Interviewer: The target is a DNA-binding XRE family transcriptional regulator from an unclassified Frondihabitans, possibly just one domain of it.

Target sequence: MTATNEPNLDALRGATVSLRVARGLSVDDLHTRSGIARSMLFRIENGSATGSLVTWFRIAQALEVPLSDLVQHLESPR

Starting nanobody, numbered sequentially along the chain: QVQLVESGGGLVQAGGSLKVSCAASGRISSSATFAWFRQAPGKEREFVSGILDDGSAYYADSVKGRFTISRDNTKNTVSLQMDSLKPEDTAVYYCAAVDFSDSGGGRRDLFEYWGQGTQVTVSS

Here is the predicted structure of the unmutated complex.
Amino acid sequence: MTATNEPNLDALRGATVSLRVARGLSVDDLHTRSGIARSMLFRIENGSATGSLVTWFRIAQALEVPLSDLVQHLESPR
Amino acid sequence: QVQLVESGGGLVQAGGSLKVSCAASGRISSSATFAWFRQAPGKEREFVSGILDDGSAYYADSVKGRFTISRDNTKNTVSLQMDSLKPEDTAVYYCAAVDFSDSGGGRRDLFEYWGQGTQVTVSS
């Protein structure tokens, strides 16, 4: 393992943002699919909240990707 | 404070290629996510492609296999190589960015920085 002590949260957020907009989904669409409050989704995507593992699982399901496709970015080198 | 400037647009024949570029100036984090959007007259703006700080790229289905996004982390530039162009690709292409290090203000827009756009016209 060559990863730093700090996870690359910005790559994770960027992947989430890019997948959502590529699929034509609004934050409200994610709210409907995931059950996560709209305000929490905004904060997760804009970086003002980190999000729990359960939260990320529900986001991945809403985006129709495996959770592993998202969380792999945490270990991405810069 | 952050400025995005697009360049490289123009007129091209169907089947041709064109490269548009976006230069970012000001205080933008190297961890920012960049994207290209496009808007044809009378239509809603749509996502074209995005690129993460780790180089991972994302594409709208309508451009997959024809467009390639890249970024130069040392120069804060993002490029979109557009091959096999079609008349329906005609649009103003906008560069956009989200800077997660600058996002603590409760913003509702996902991409907080936008360029003025560059026109791409594909003739038949």

Designer: All structures and effects on binding here are computed, not measured.

Interviewer: With D53Q in CDR2, would the binder hold the target more firmly?

Designer: No, less firmly, by prediction. D53 hydrogen-bonds to the target's N8. Glutamine gives that up and rests against the target's R78, while the binder's D54 loses its hydrogen bond to target H73. The short, acidic side chain seems the better fit, so the parent stays.

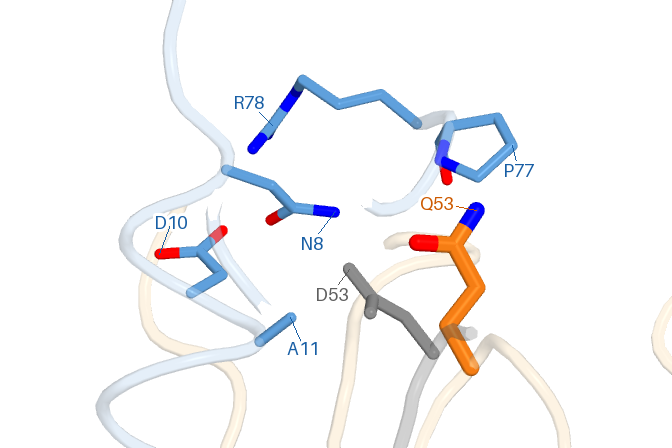
D53Q near target N8 and R78, with the old side chain gray, the new one orange and target residues blue. Dashes in these pictures mark polar contacts in a single prediction; the description keeps to bonds found in a majority of the models.

Interviewer: Tell me plainly whether F100W, in CDR3, helps or harms binding.

Designer: It harms predicted binding badly. F100 lies against the target's D10, R13, G14 and N46, and with tryptophan the binder has no reliable placement. The larger ring system may not fit so close to the helix.

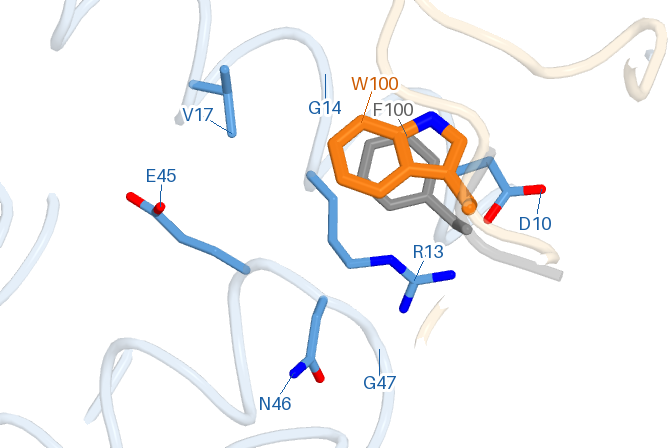
F100W with target D10, R13, G14 and N46.

Interviewer: Suppose L52I is introduced in CDR2. What happens?

Designer: Probably little change in predicted binding. Leucine covers the target's A11, G14 and A15, small residues that leave room for a hydrophobic side chain. Isoleucine covers the same patch and also reaches target H73, with no clear benefit. The parent keeps leucine.

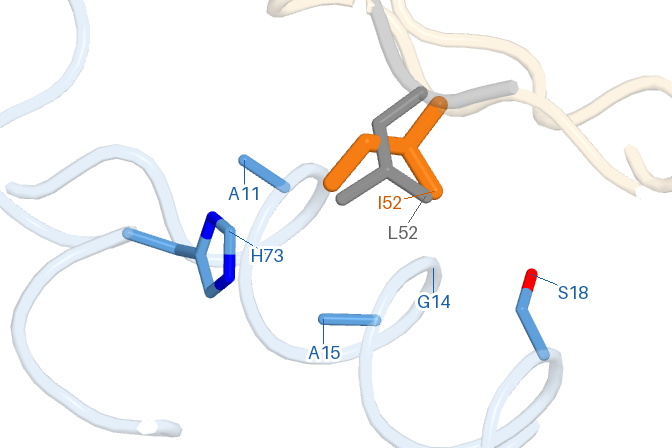
L52I with target A11, G14, A15 and H73.

Interviewer: Is the L52F mutant worse at binding than the parent?

Designer: Yes, it is predicted to be far worse. Where leucine sits against the target's A11, G14 and A15, phenylalanine yields no trustworthy arrangement of the complex. A rigid ring is probably too bulky for that space.

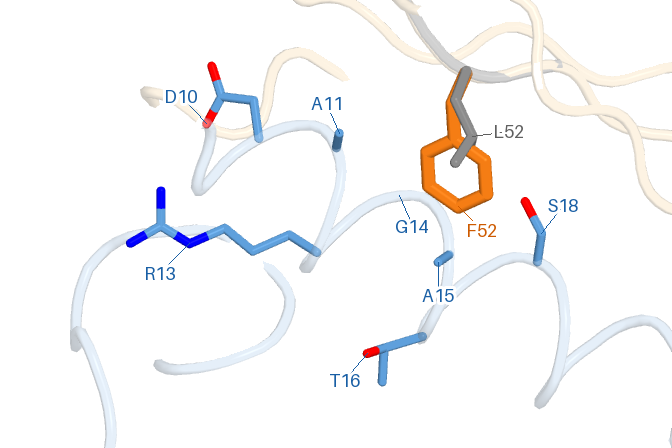
L52F laid onto the parent's pose, with target A11, G14 and A15.

Interviewer: Would the binder bind better or worse after G50S, in CDR2?

Designer: Better, the prediction says. G50 only grazes the target's S18, whereas serine hydrogen-bonds to it. A small hydroxyl group apparently supplies a polar partner without crowding the helix. This mutant becomes the parent.

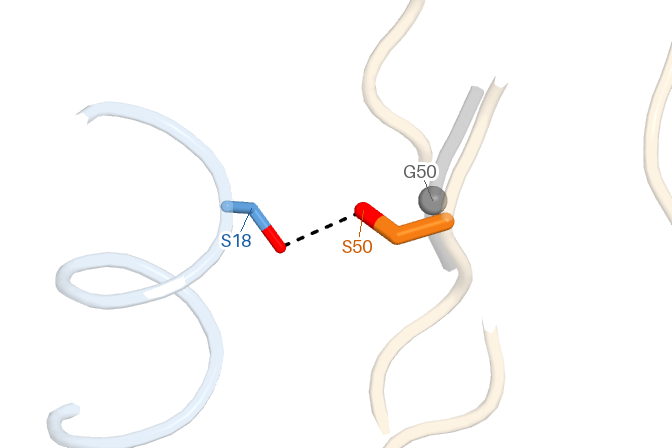
G50S with target S18.

Interviewer: Would S56R, also in CDR2, give a firmer hold?

Designer: No, the computed hold is weaker. S56 hardly reaches the target's H73, and arginine both leans on it and hydrogen-bonds to it. But the binder's T33 loses contact with target G14, so the local gain may come at the cost of fit elsewhere.

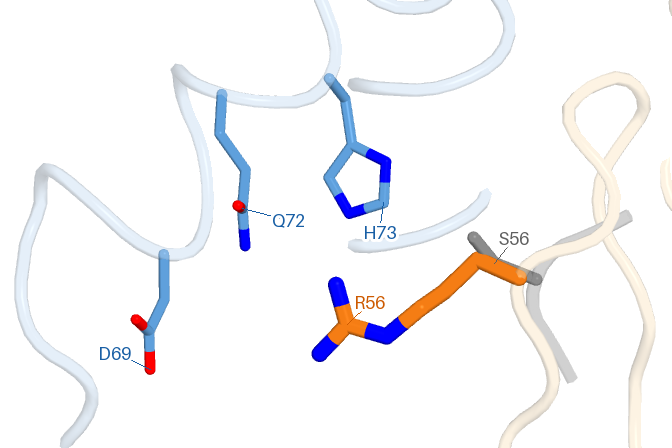
S56R with target D69, Q72 and H73.

Interviewer: Does L52A help or harm?

Designer: It harms predicted binding. Alanine just brushes the target's A11 and G14 and no longer meets A15. Taken with isoleucine and phenylalanine, this suggests that position 52 needs a medium-sized aliphatic side chain, big enough to fill the space without overfilling it.

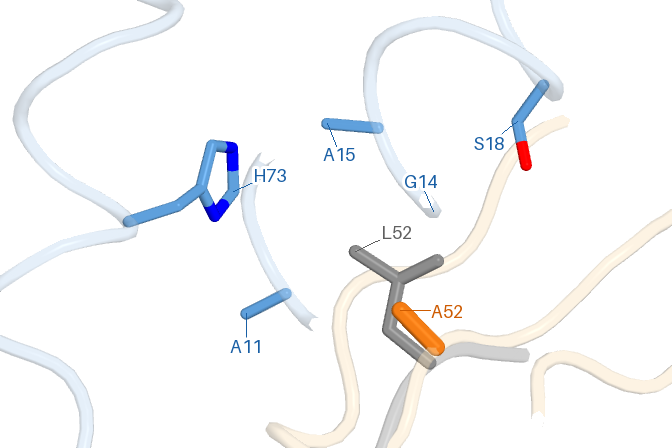
L52A with target A11, G14 and A15.

Interviewer: Suppose CDR3 takes F111Y. What happens to binding?

Designer: It is expected to weaken sharply. F111 rests on the target's V17, and the tyrosine mutant finds no dependable binding position. The only addition is a hydroxyl, which may lack room or a hydrogen-bonding partner at this hydrophobic contact.

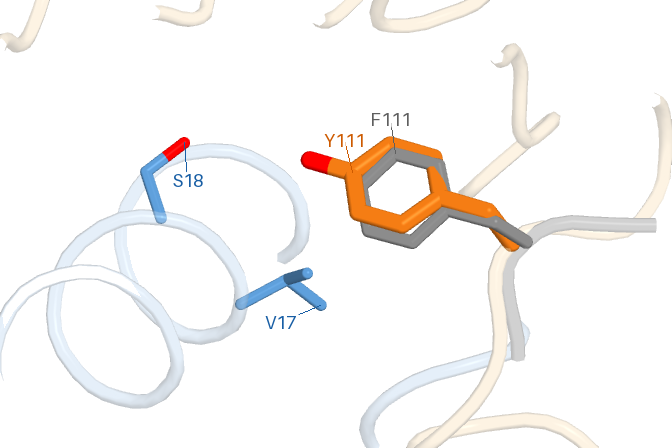
F111Y laid onto the parent's pose, with target V17 and S18.

Interviewer: Is the S31I mutant, changed in CDR1, worse than the parent?

Designer: Yes, much worse in the prediction. S31 sits against the target's D10 and hydrogen-bonds to it. Isoleucine keeps no consistent contact with the target, and the binder's T33 comes off target G14. A bulky nonpolar group is likely a poor substitute for a hydroxyl beside a carboxylate.

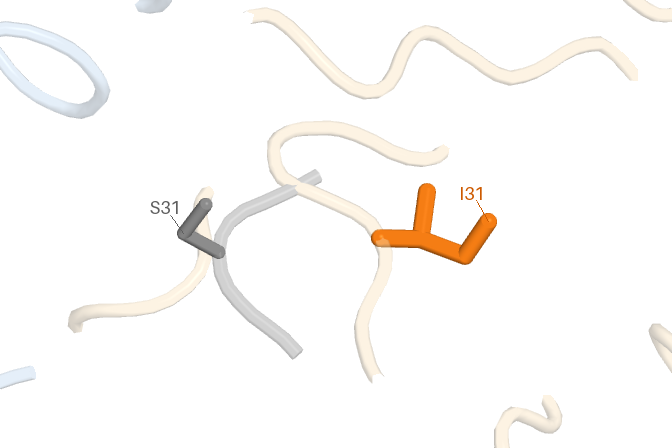
S31I with the parent laid onto the new pose, and no target residue close enough to draw.

Interviewer: Is binding better or worse after G105F, in CDR3?

Designer: Far worse, as modelled. Glycine and phenylalanine both only skim the target's N46, so the ring adds little. Meanwhile the binder's T33 loses target G14, and its F100 loses target E45, which it touches in the current parent. The loop may need glycine's flexibility, though the local contacts don't show that.

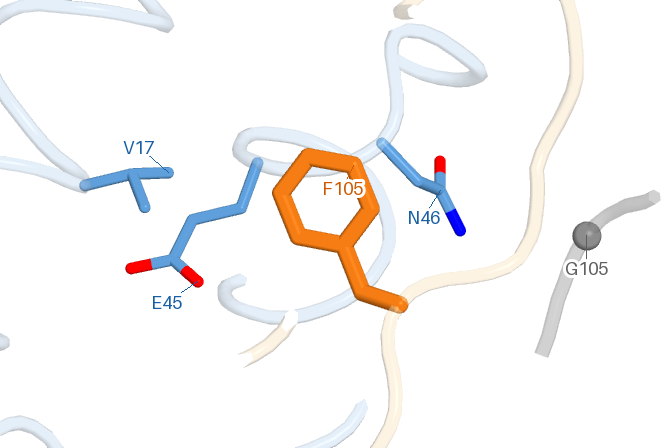
G105F with the parent laid onto the new pose, near target V17, E45 and N46.

Interviewer: With R108V in CDR3, would the binder hold on more firmly?

Designer: No, it is predicted to hold about as firmly as before. Arginine and valine both lie against the target's F42, so that contact seems to need neither length nor positive charge. R108 stays in the parent.

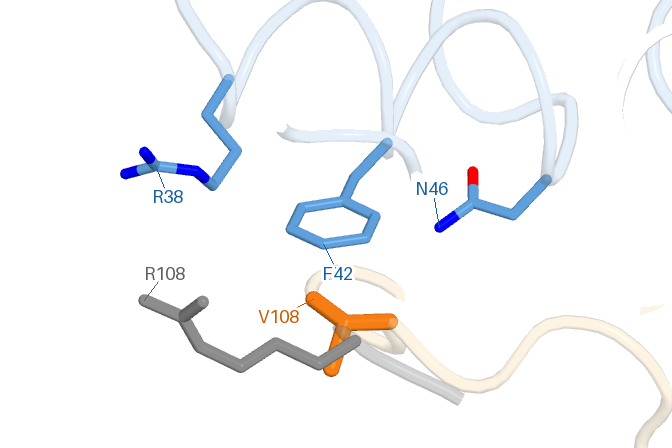
R108V with target R38, F42 and N46.

Interviewer: Plainly, does D54L in CDR2 help or harm?

Designer: It does great harm to predicted binding. D54 hydrogen-bonds to the target's H73 and S76 and nestles against S76. With leucine, no convincing complex emerges. Leucine is similar in shape, but its side chain cannot hydrogen-bond, which suggests that polarity matters here.

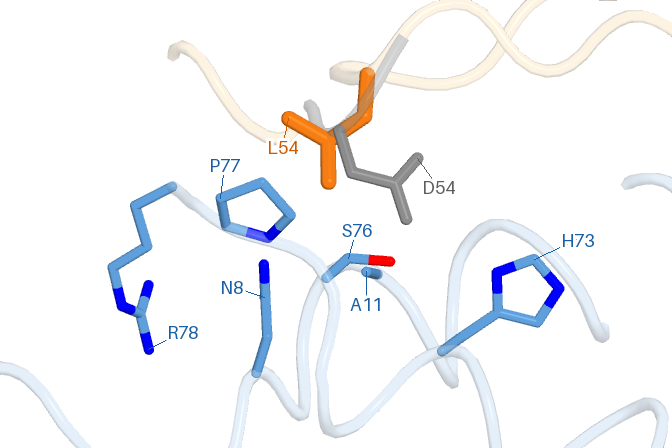
D54L with target H73, S76 and R78.

Interviewer: What if R107Q is introduced in CDR3?

Designer: Predicted binding hardly changes. R107 makes only glancing contact with the target's F42 and N46. Glutamine settles more closely on F42 without an evident advantage, so the charge seems dispensable in this parent. The mutation is not kept.

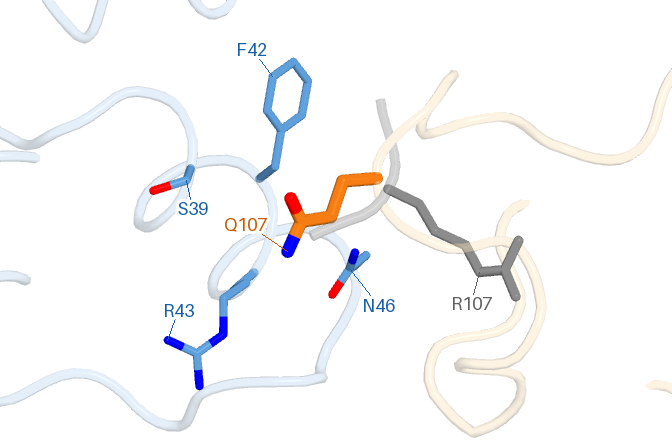
R107Q with target F42 and N46.

Interviewer: Now that the parent carries S50, is an L52F mutant worse than it?

Designer: Yes, again far worse by prediction. Leucine's fit against the target's A11, G14 and A15 gives way to a complex with no reliable pose. The nearby serine evidently does not help accommodate the ring.

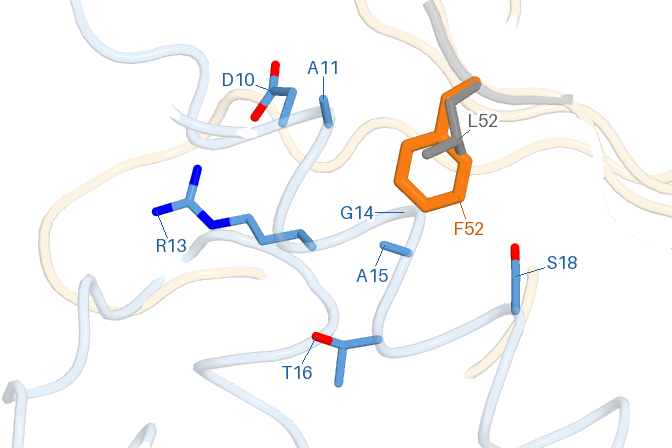
L52F laid onto the pose of the S50 parent, with target A11, G14, A15 and S18.

Interviewer: Would the binder do better or worse with D53Y?

Designer: Much worse, according to the prediction. In this parent, D53 forms a salt bridge with the target's R78 as well as its hydrogen bond to N8. Tyrosine merely lies against R78, and the binder's F100 loses target E45. Glutamine and tyrosine are both larger and uncharged, and both do worse, which points to a need for a compact acid.

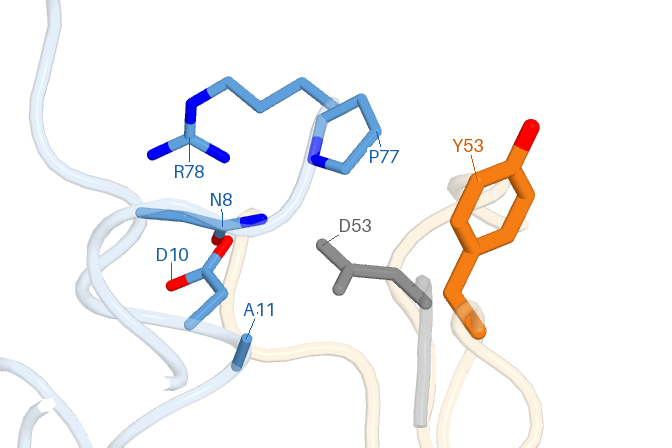
D53Y with target N8 and R78.

Interviewer: Would L110G, in CDR3, make the hold firmer?

Designer: Yes, it is predicted to be firmer. L110 presses on the target's V17, E45 and N46, while glycine only lightly touches V17, R20 and E45. The binder's R107, however, now packs against target N46. Removing the leucine may let the loop settle more comfortably, though the contacts alone don't establish why. This mutant becomes the parent.

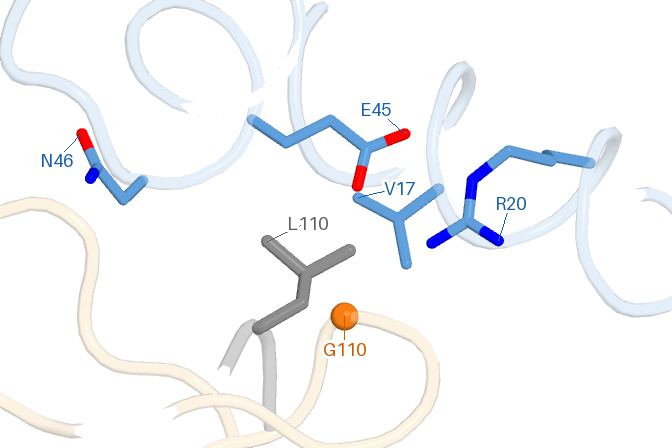
L110G with target V17, R20, E45 and N46.

Interviewer: Which design comes out best overall?

Designer: The one carrying G50S and L110G. Its predicted binding is far better than the starting nanobody's, and its interface is modelled with confidence.

Final sequence: QVQLVESGGGLVQAGGSLKVSCAASGRISSSATFAWFRQAPGKEREFVSSILDDGSAYYADSVKGRFTISRDNTKNTVSLQMDSLKPEDTAVYYCAAVDFSDSGGGRRDGFEYWGQGTQVTVSS

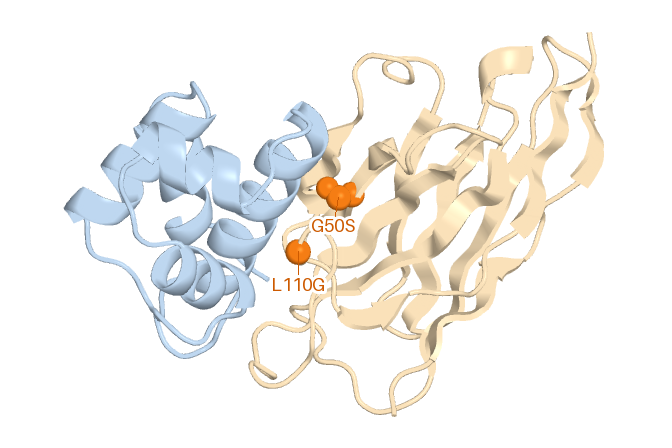
The whole final complex, with the target pale blue, the binder pale orange and the side chains changed by G50S and L110G as orange spheres.

Interviewer: So what does this target want from a binder?

Designer: The predictions favor a closely sized fit along the target helix running from D10 to A22. Binder position 52 wants leucine or isoleucine over the target's A11, G14 and A15. Phenylalanine suits binder position 100, against target D10, R13, G14 and E45, and position 111, against target V17. The binder's T33, F47 and Y58 also line this helix, though no mutation tests them.

Around that core, the predictions favor short polar side chains: serine at 31 for the target's D10, serine at 50 for its S18, aspartate at 53 for its N8 and R78, and aspartate at 54 for its H73 and S76. In CDR3 they prefer glycine at 105 and 110, while 107 and 108 each tolerate the uncharged replacement tried.

They argue against enlarging the rings at 100 and 111, putting a ring or an alanine at 52, and trading the short polar residues for bulkier or nonpolar ones. More contact is not enough in itself: arginine at 56 gains a hydrogen bond yet weakens predicted binding, while glycine at 110 gives up packing and improves it.